The binder covers a surface formed by the N-terminal helix of its target, a helix near the C-terminus and the loops that follow each. The target is L-threonylcarbamoyladenylate synthase from unclassified Diapherotrites, or possibly one domain of it, and the binder is a nanobody. All structures and binding effects described here are computed, not measured at the bench.

Target sequence: MNVGIKTAVFVLKKNGVIVYPTETSYGIGCKISDIKSIKRIREIKQDRKKPFVILVSSKEMAQKFAEINPEAEKLLEEFKGNLTLIVPKKTRGTELIPKEVSEKTIALRISSNEIANSIVETIGEPIISTSANLSGKKPIYSFKEAVKILGKKVDFIFDAKTLAENEPSTIYDVQEKKIVRKGKTTLKEIETFRKSFIKKMAKK

Starting nanobody: QVQLQESGGGLVQPGGSLRLSCAASGTSISEFFKGWYRQAPGKERELVASILPTGRILYAESVEGRFTISRDNVKNTLYLQMNSLKPEDTAMYYCRDENHRSWGQGTQVTVSS

Numbering runs sequentially along each chain and follows no antibody scheme. At the start, the nanobody's framework lies against target Val3, Lys6, Thr7 and Phe10. CDR2 reaches from target Phe10, Val11, Lys14 and Asn15 to Val154 and Asp155, while CDR1 and CDR3 share target Thr7 and Phe156. Each trial makes one replacement in the template, the best design so far, and is judged against it.

## Trial 1: Leu58Tyr

Binder Leu58, in CDR2, rests on Phe10, Val11 and Lys14 of the target's N-terminal helix. Tyrosine here is predicted to weaken binding sharply, and the template stays. No reliable complex emerges, so there are no new contacts to read. The ring may be too bulky to lie against the helix.

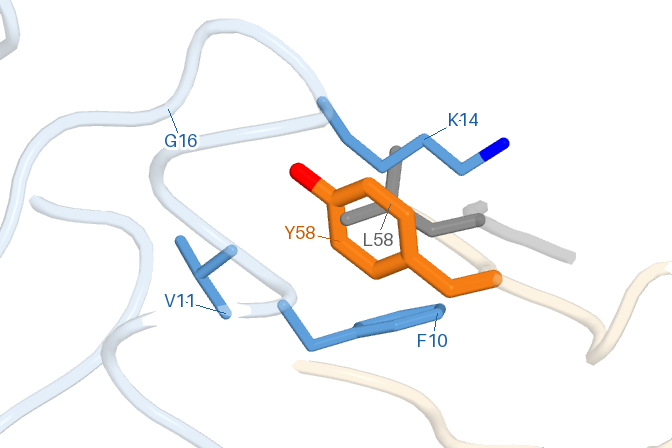
Leu58Tyr beside target Phe10, Val11 and Lys14, with the old side chain gray, the new one orange and target residues blue. Each close-up shows one of several predicted models, with close polar atoms joined by dashes; the discussion ignores those that don't recur across predictions.

## Trial 2: Arg56Ser

Arg56, in the binder's CDR2, hydrogen-bonds to the backbone of target Lys14 and Asn15, where the helix ends. Its replacement by serine is predicted to weaken binding greatly and is dropped. The nanobody's placement becomes uncertain. Helix ends expose carbonyl oxygens that suit a positive hydrogen-bond donor, and serine is probably too short to reach them.

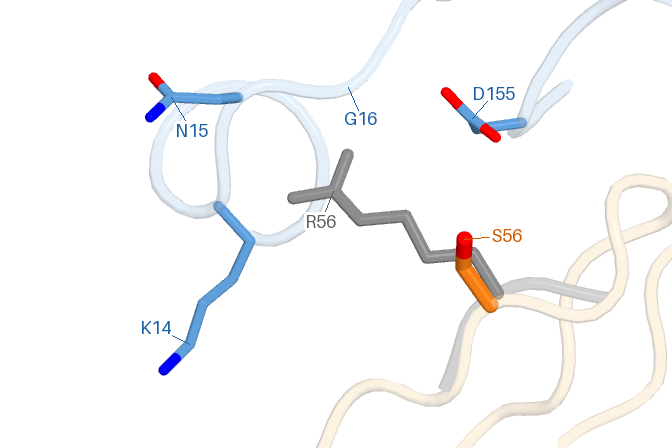
Arg56Ser with target Lys14, Asn15, Gly16 and Asp155.

## Trial 3: Pro53Gly

Binder Pro53, in CDR2, leans on target Asp155. Glycine is predicted to strengthen binding, and this design becomes the template. Gly53 forms a backbone-to-backbone hydrogen bond with Asp155. Binder Phe32 gains target Phe143, Phe156 and Ile157, although CDR3 gives up some contacts. Removing the proline ring frees an amide hydrogen and loosens the backbone, which likely lets the two loops pair.

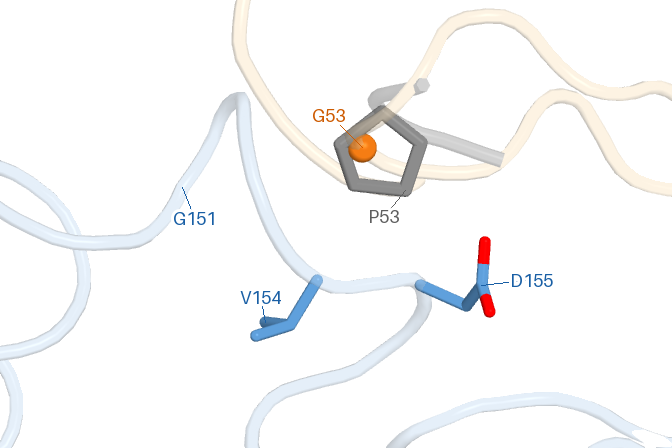
Pro53Gly with target Gly151, Val154 and Asp155.

## Trial 4: Thr54Trp

Next along CDR2, binder Thr54 touches target Lys153, Val154 and Asp155 and hydrogen-bonds to the last. With tryptophan, binding is predicted to weaken greatly, so threonine stays. Trp54 lies on target Arg40, Lys152 and Lys153 and bonds to the Lys152 backbone. Binder Arg56 gains a salt bridge to Asp155 but nears the like-charged Arg40. These contacts apparently cannot make up for threonine's close fit and hydrogen bond.

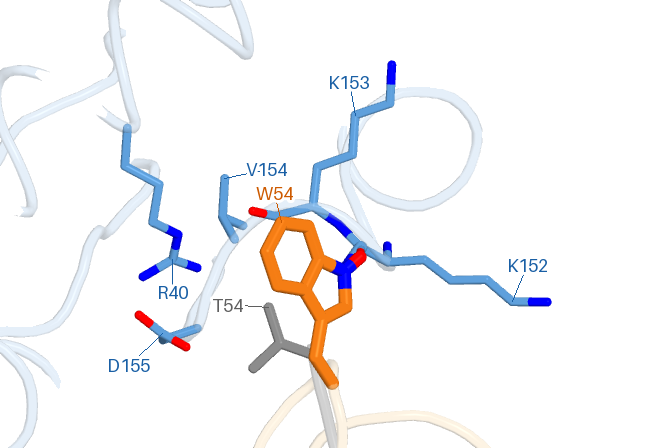
Thr54Trp with target Arg40 and Lys152 through Asp155.

## Trial 5: Arg56Leu

Leucine replaces binder Arg56, the partner of the target backbone at Lys14 and Asn15. The change is predicted to weaken binding severely and is discarded. No dependable binding arrangement is found. Leucine's side chain cannot hydrogen-bond, so together with serine it suggests that this site needs both reach and a donor.

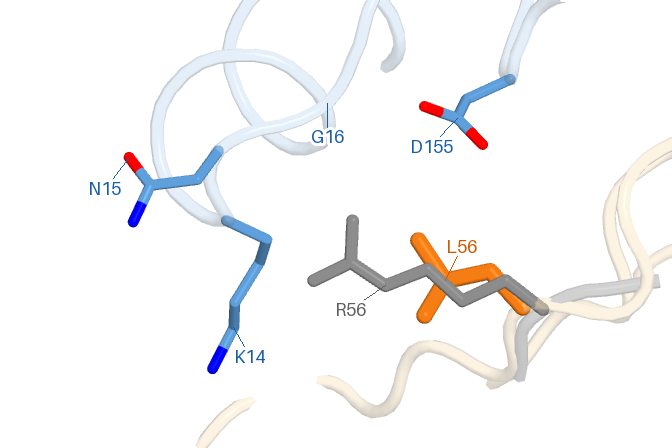
Arg56Leu with target Lys14, Asn15, Gly16 and Asp155.

## Trial 6: Thr54Glu

Binder Thr54, set against target Lys153 to Asp155, becomes glutamate. This is predicted to weaken binding by a wide margin, leaving the template unchanged. Glu54 only grazes target Lys152 and Lys153, and binder Phe32 loses Phe143, Phe156 and Ile157 on the target. A carboxylate cannot donate threonine's hydrogen bond and may be repelled by Asp155.

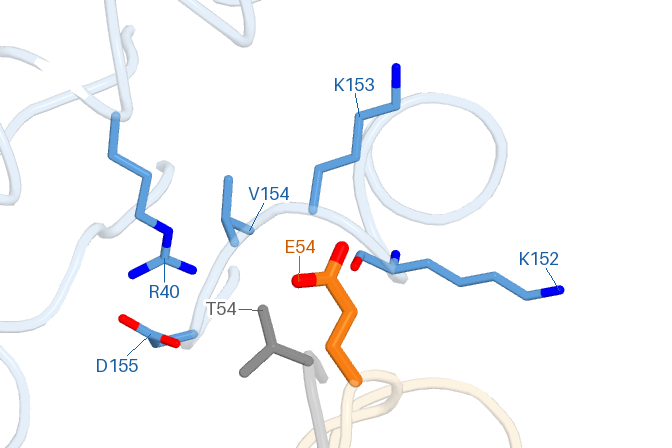
Thr54Glu with target Arg40 and Lys152 through Asp155.

## Trial 7: Thr54Leu

Leucine takes the place of binder Thr54 and its hydrogen bond to target Asp155. Binding is predicted to weaken markedly, and the replacement is set aside. Leu54 sits on target Lys152 and Lys153, while binder Phe33 leaves target Thr7 and picks up Asp155 and Ile157. Aromatic, acidic and aliphatic side chains all lose the hold on Val154 and Asp155, which points to a need for threonine's compact shape and hydroxyl.

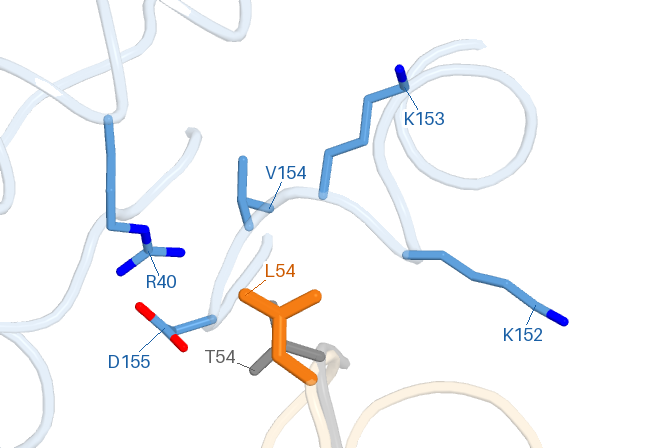
Thr54Leu with target Arg40 and Lys152 through Asp155.

## Trial 8: Gly53Asp

Binder Gly53 pairs its backbone with that of target Asp155. Introducing aspartate is predicted to weaken binding greatly, so glycine remains. Asp53 touches target Gly151, the backbone bond disappears, and binder Phe32 loses target Phe156. Added bulk and a negative charge near Asp155 probably push the loops apart.

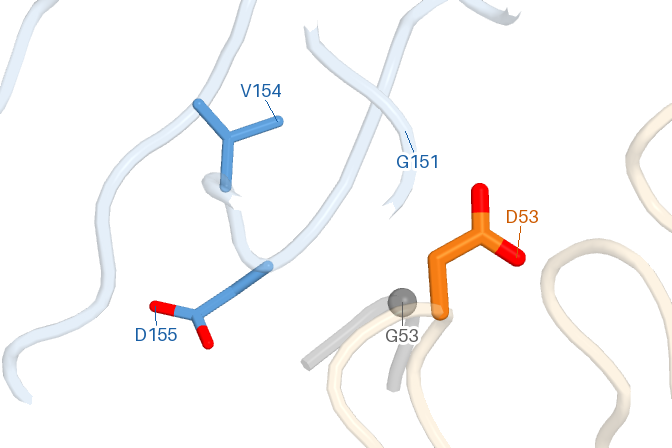
Gly53Asp with target Gly151, Val154 and Asp155.

## Trial 9: Phe33Lys

In CDR1, binder Phe33 contacts target Thr7 and Phe156, spanning two segments of the site. Lysine is predicted to weaken binding drastically and is not kept. The modelled complex is too uncertain to interpret. A flexible, charged chain is presumably a poor substitute for a ring on this largely nonpolar patch.

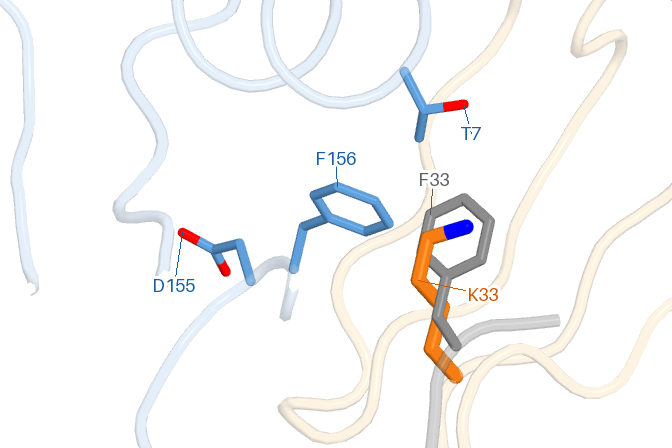
Phe33Lys with target Thr7, Asp155 and Phe156.

## Trial 10: Leu58Val

Binder Leu58, lying on target Phe10, Val11 and Lys14, is shortened to valine. The replacement is predicted to strengthen binding and enters the template. Val58 keeps Phe10 and Lys14 but releases Val11, and binder Arg101 no longer sits close to the like-charged target Lys161. Taken with tyrosine, this suggests a tight space where a smaller hydrophobic residue settles more easily.

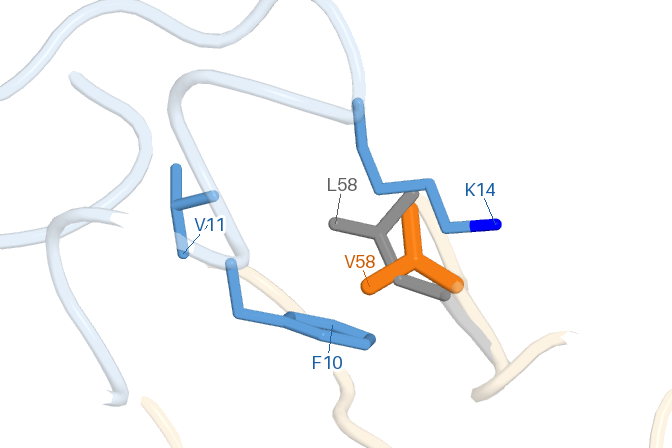
Leu58Val with target Phe10, Val11 and Lys14.

## Trial 11: Leu52Ala

Leu52, in the binder's CDR2, rests against target Asp155. With alanine, binding is predicted to weaken, and leucine is retained. Ala52 still touches Asp155, but two backbone hydrogen bonds vanish: binder Gly53 to target Asp155 and binder Tyr59 to target Lys14. Binder Arg56 moves near target Arg40 and Asp155. Leucine's bulk may brace CDR2 in position.

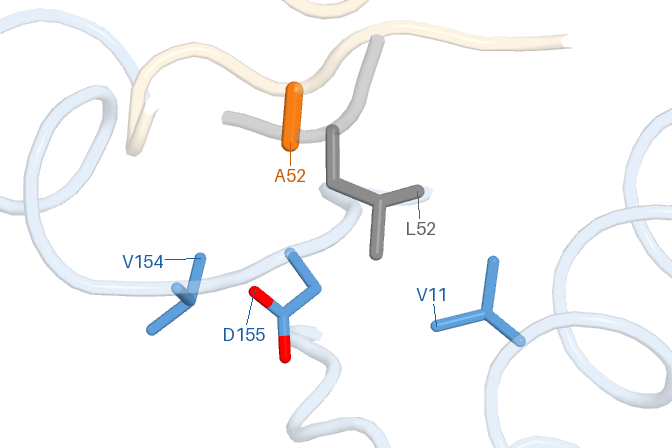
Leu52Ala with target Val11, Val154 and Asp155.

## Trial 12: Thr54Trp

In the template carrying Val58, binder Thr54 touches target Val154 and hydrogen-bonds to Asp155. Tryptophan in this setting is predicted to weaken binding greatly and is rejected. This time no credible complex forms. As in trial 4, the likely causes are excess bulk and the missing hydroxyl.

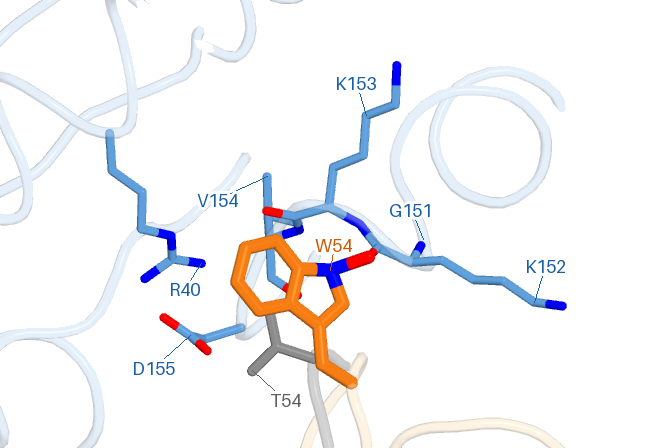
Thr54Trp with target Arg40 and Gly151 through Asp155.

## Trial 13: Ser30Asp

Binder Ser30, in CDR1, has no lasting contact with the target. Aspartate is predicted to leave binding essentially unchanged, and the template keeps serine. Asp30 hydrogen-bonds to target Lys152 through its own backbone, while binder Arg101 again approaches target Lys161. An exposed bond at the rim may be worth little.

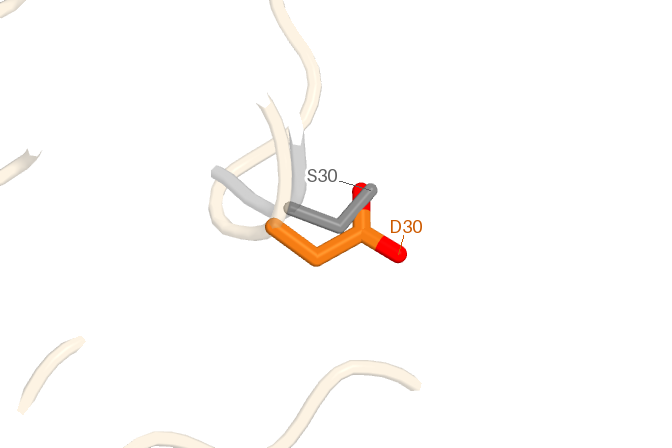
Ser30Asp, with no target residue near enough to draw.

## Trial 14: Phe33Lys

Binder Phe33, still on target Thr7 and Phe156, is replaced by lysine in the Val58 template. Binding is predicted to weaken steeply, so phenylalanine stays. As in trial 9, the nanobody finds no trustworthy position, which supports a need for nonpolar packing here.

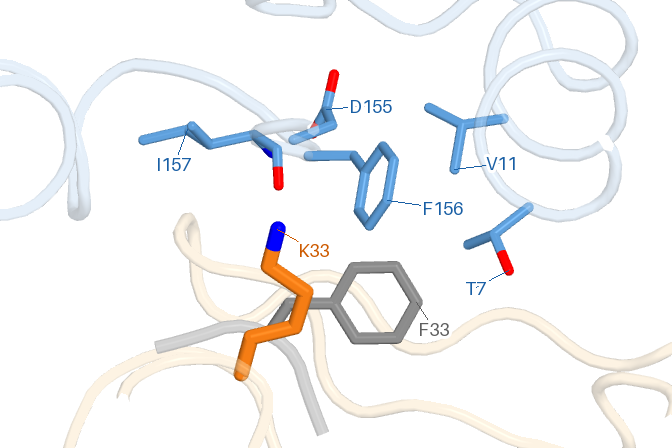
Phe33Lys with target Thr7, Val11, Asp155, Phe156 and Ile157.

## Trial 15: Gly53Thr

Threonine replaces binder Gly53, whose backbone bonds to that of target Asp155. It is predicted to weaken binding and is not carried forward. Thr53 keeps that bond and adds others to the backbone of target Gly151, Val154 and Asp155, so these contacts do not explain the result. Since proline, aspartate and threonine all trail glycine, the loop may need glycine's small size or backbone freedom.

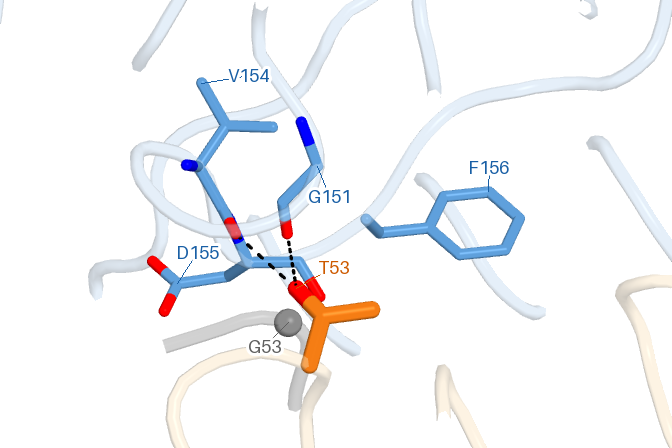
Gly53Thr with target Gly151, Val154, Asp155 and Phe156.

## Trial 16: Arg101Gly

Binder Arg101, in CDR3, touches target Asp159 and Lys161 and forms a salt bridge with Asp159. Removing the side chain is predicted to make little difference to binding, and the template stands. Gly101 has no persistent target contact. The attraction to Asp159 may have been offset by the neighbouring positive Lys161.

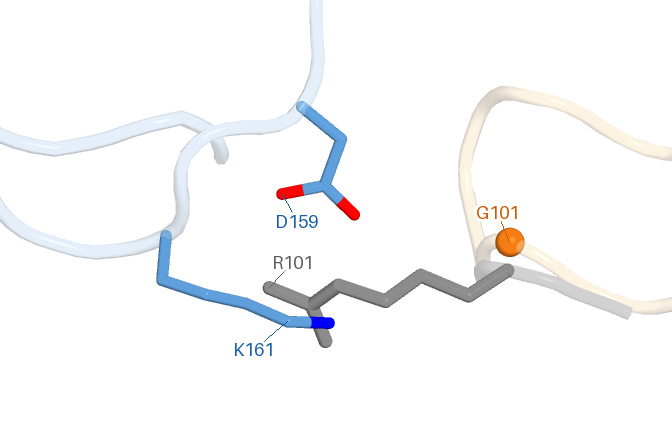
Arg101Gly with target Asp159 and Lys161.

## Trial 17: Glu98Thr

Glu98, in the binder's CDR3, lies against target Phe156. A threonine here is predicted to strengthen binding, and the template takes it up. Thr98 contacts Phe143 and Val147 on the target's later helix. Binder Glu31 gains a salt bridge with target Lys152, which binder Phe32 now also touches. A short, uncharged side chain probably suits this hydrophobic patch better than a carboxylate that is costly to shield from water.

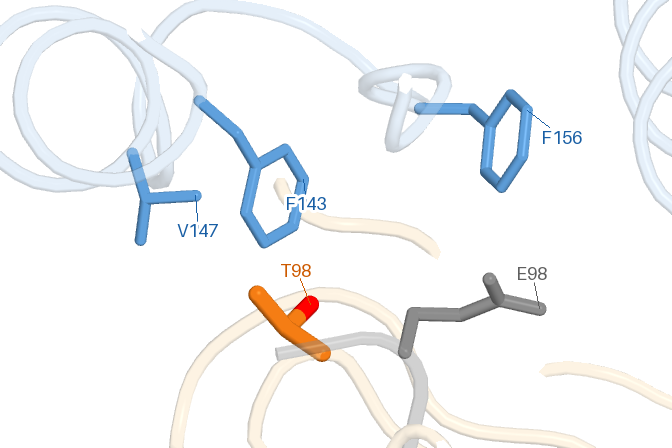
Glu98Thr with target Phe143, Val147 and Phe156.

## The resulting design

The best design carries Pro53Gly, Leu58Val and Glu98Thr. Together they are predicted to strengthen binding greatly over the starting nanobody, and the interface is modelled with confidence.

Final nanobody: QVQLQESGGGLVQPGGSLRLSCAASGTSISEFFKGWYRQAPGKERELVASILGTGRIVYAESVEGRFTISRDNVKNTLYLQMNSLKPEDTAMYYCRDTNHRSWGQGTQVTVSS

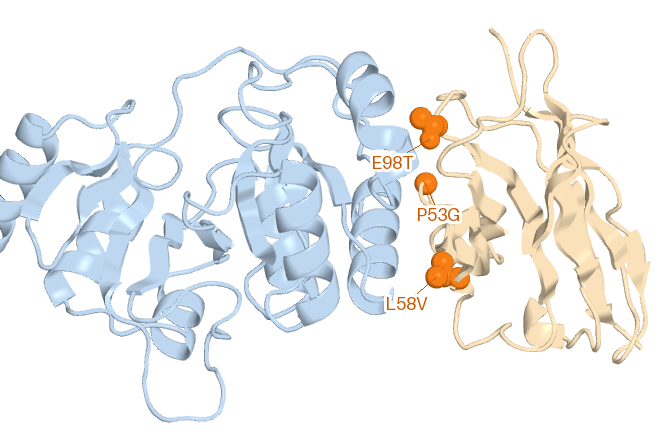
The whole final complex, with the target pale blue, the binder pale orange and the side chains that differ from the start as orange spheres.

## What this target wants

The predictions favor a closely fitted CDR2. At target Val154 and Asp155, they prefer binder leucine over alanine at 52, glycine at 53 for backbone pairing, and threonine at 54 for a short-range hydrogen bond. At the target's N-terminal helix, they favor a long donor, binder Arg56, for the backbone of Lys14 and Asn15, and a small hydrophobic residue, binder Val58, against Phe10.

On the nonpolar patches, they favor binder Phe33 on target Thr7 and Phe156, and the uncharged binder Thr98 on target Phe143 and Val147. Binder framework residues Tyr37, Glu44, Leu47 and Trp103 also contact the N-terminal helix, but no trial tests them. Binder positions 30 and 101 appear tolerant.

The predictions argue against side chains at binder position 53, larger or acidic residues at 54, loss of the arginine at 56, a bulky ring at 58, and charge at 33 or 98. On this surface, fit appears to matter more than additional contacts.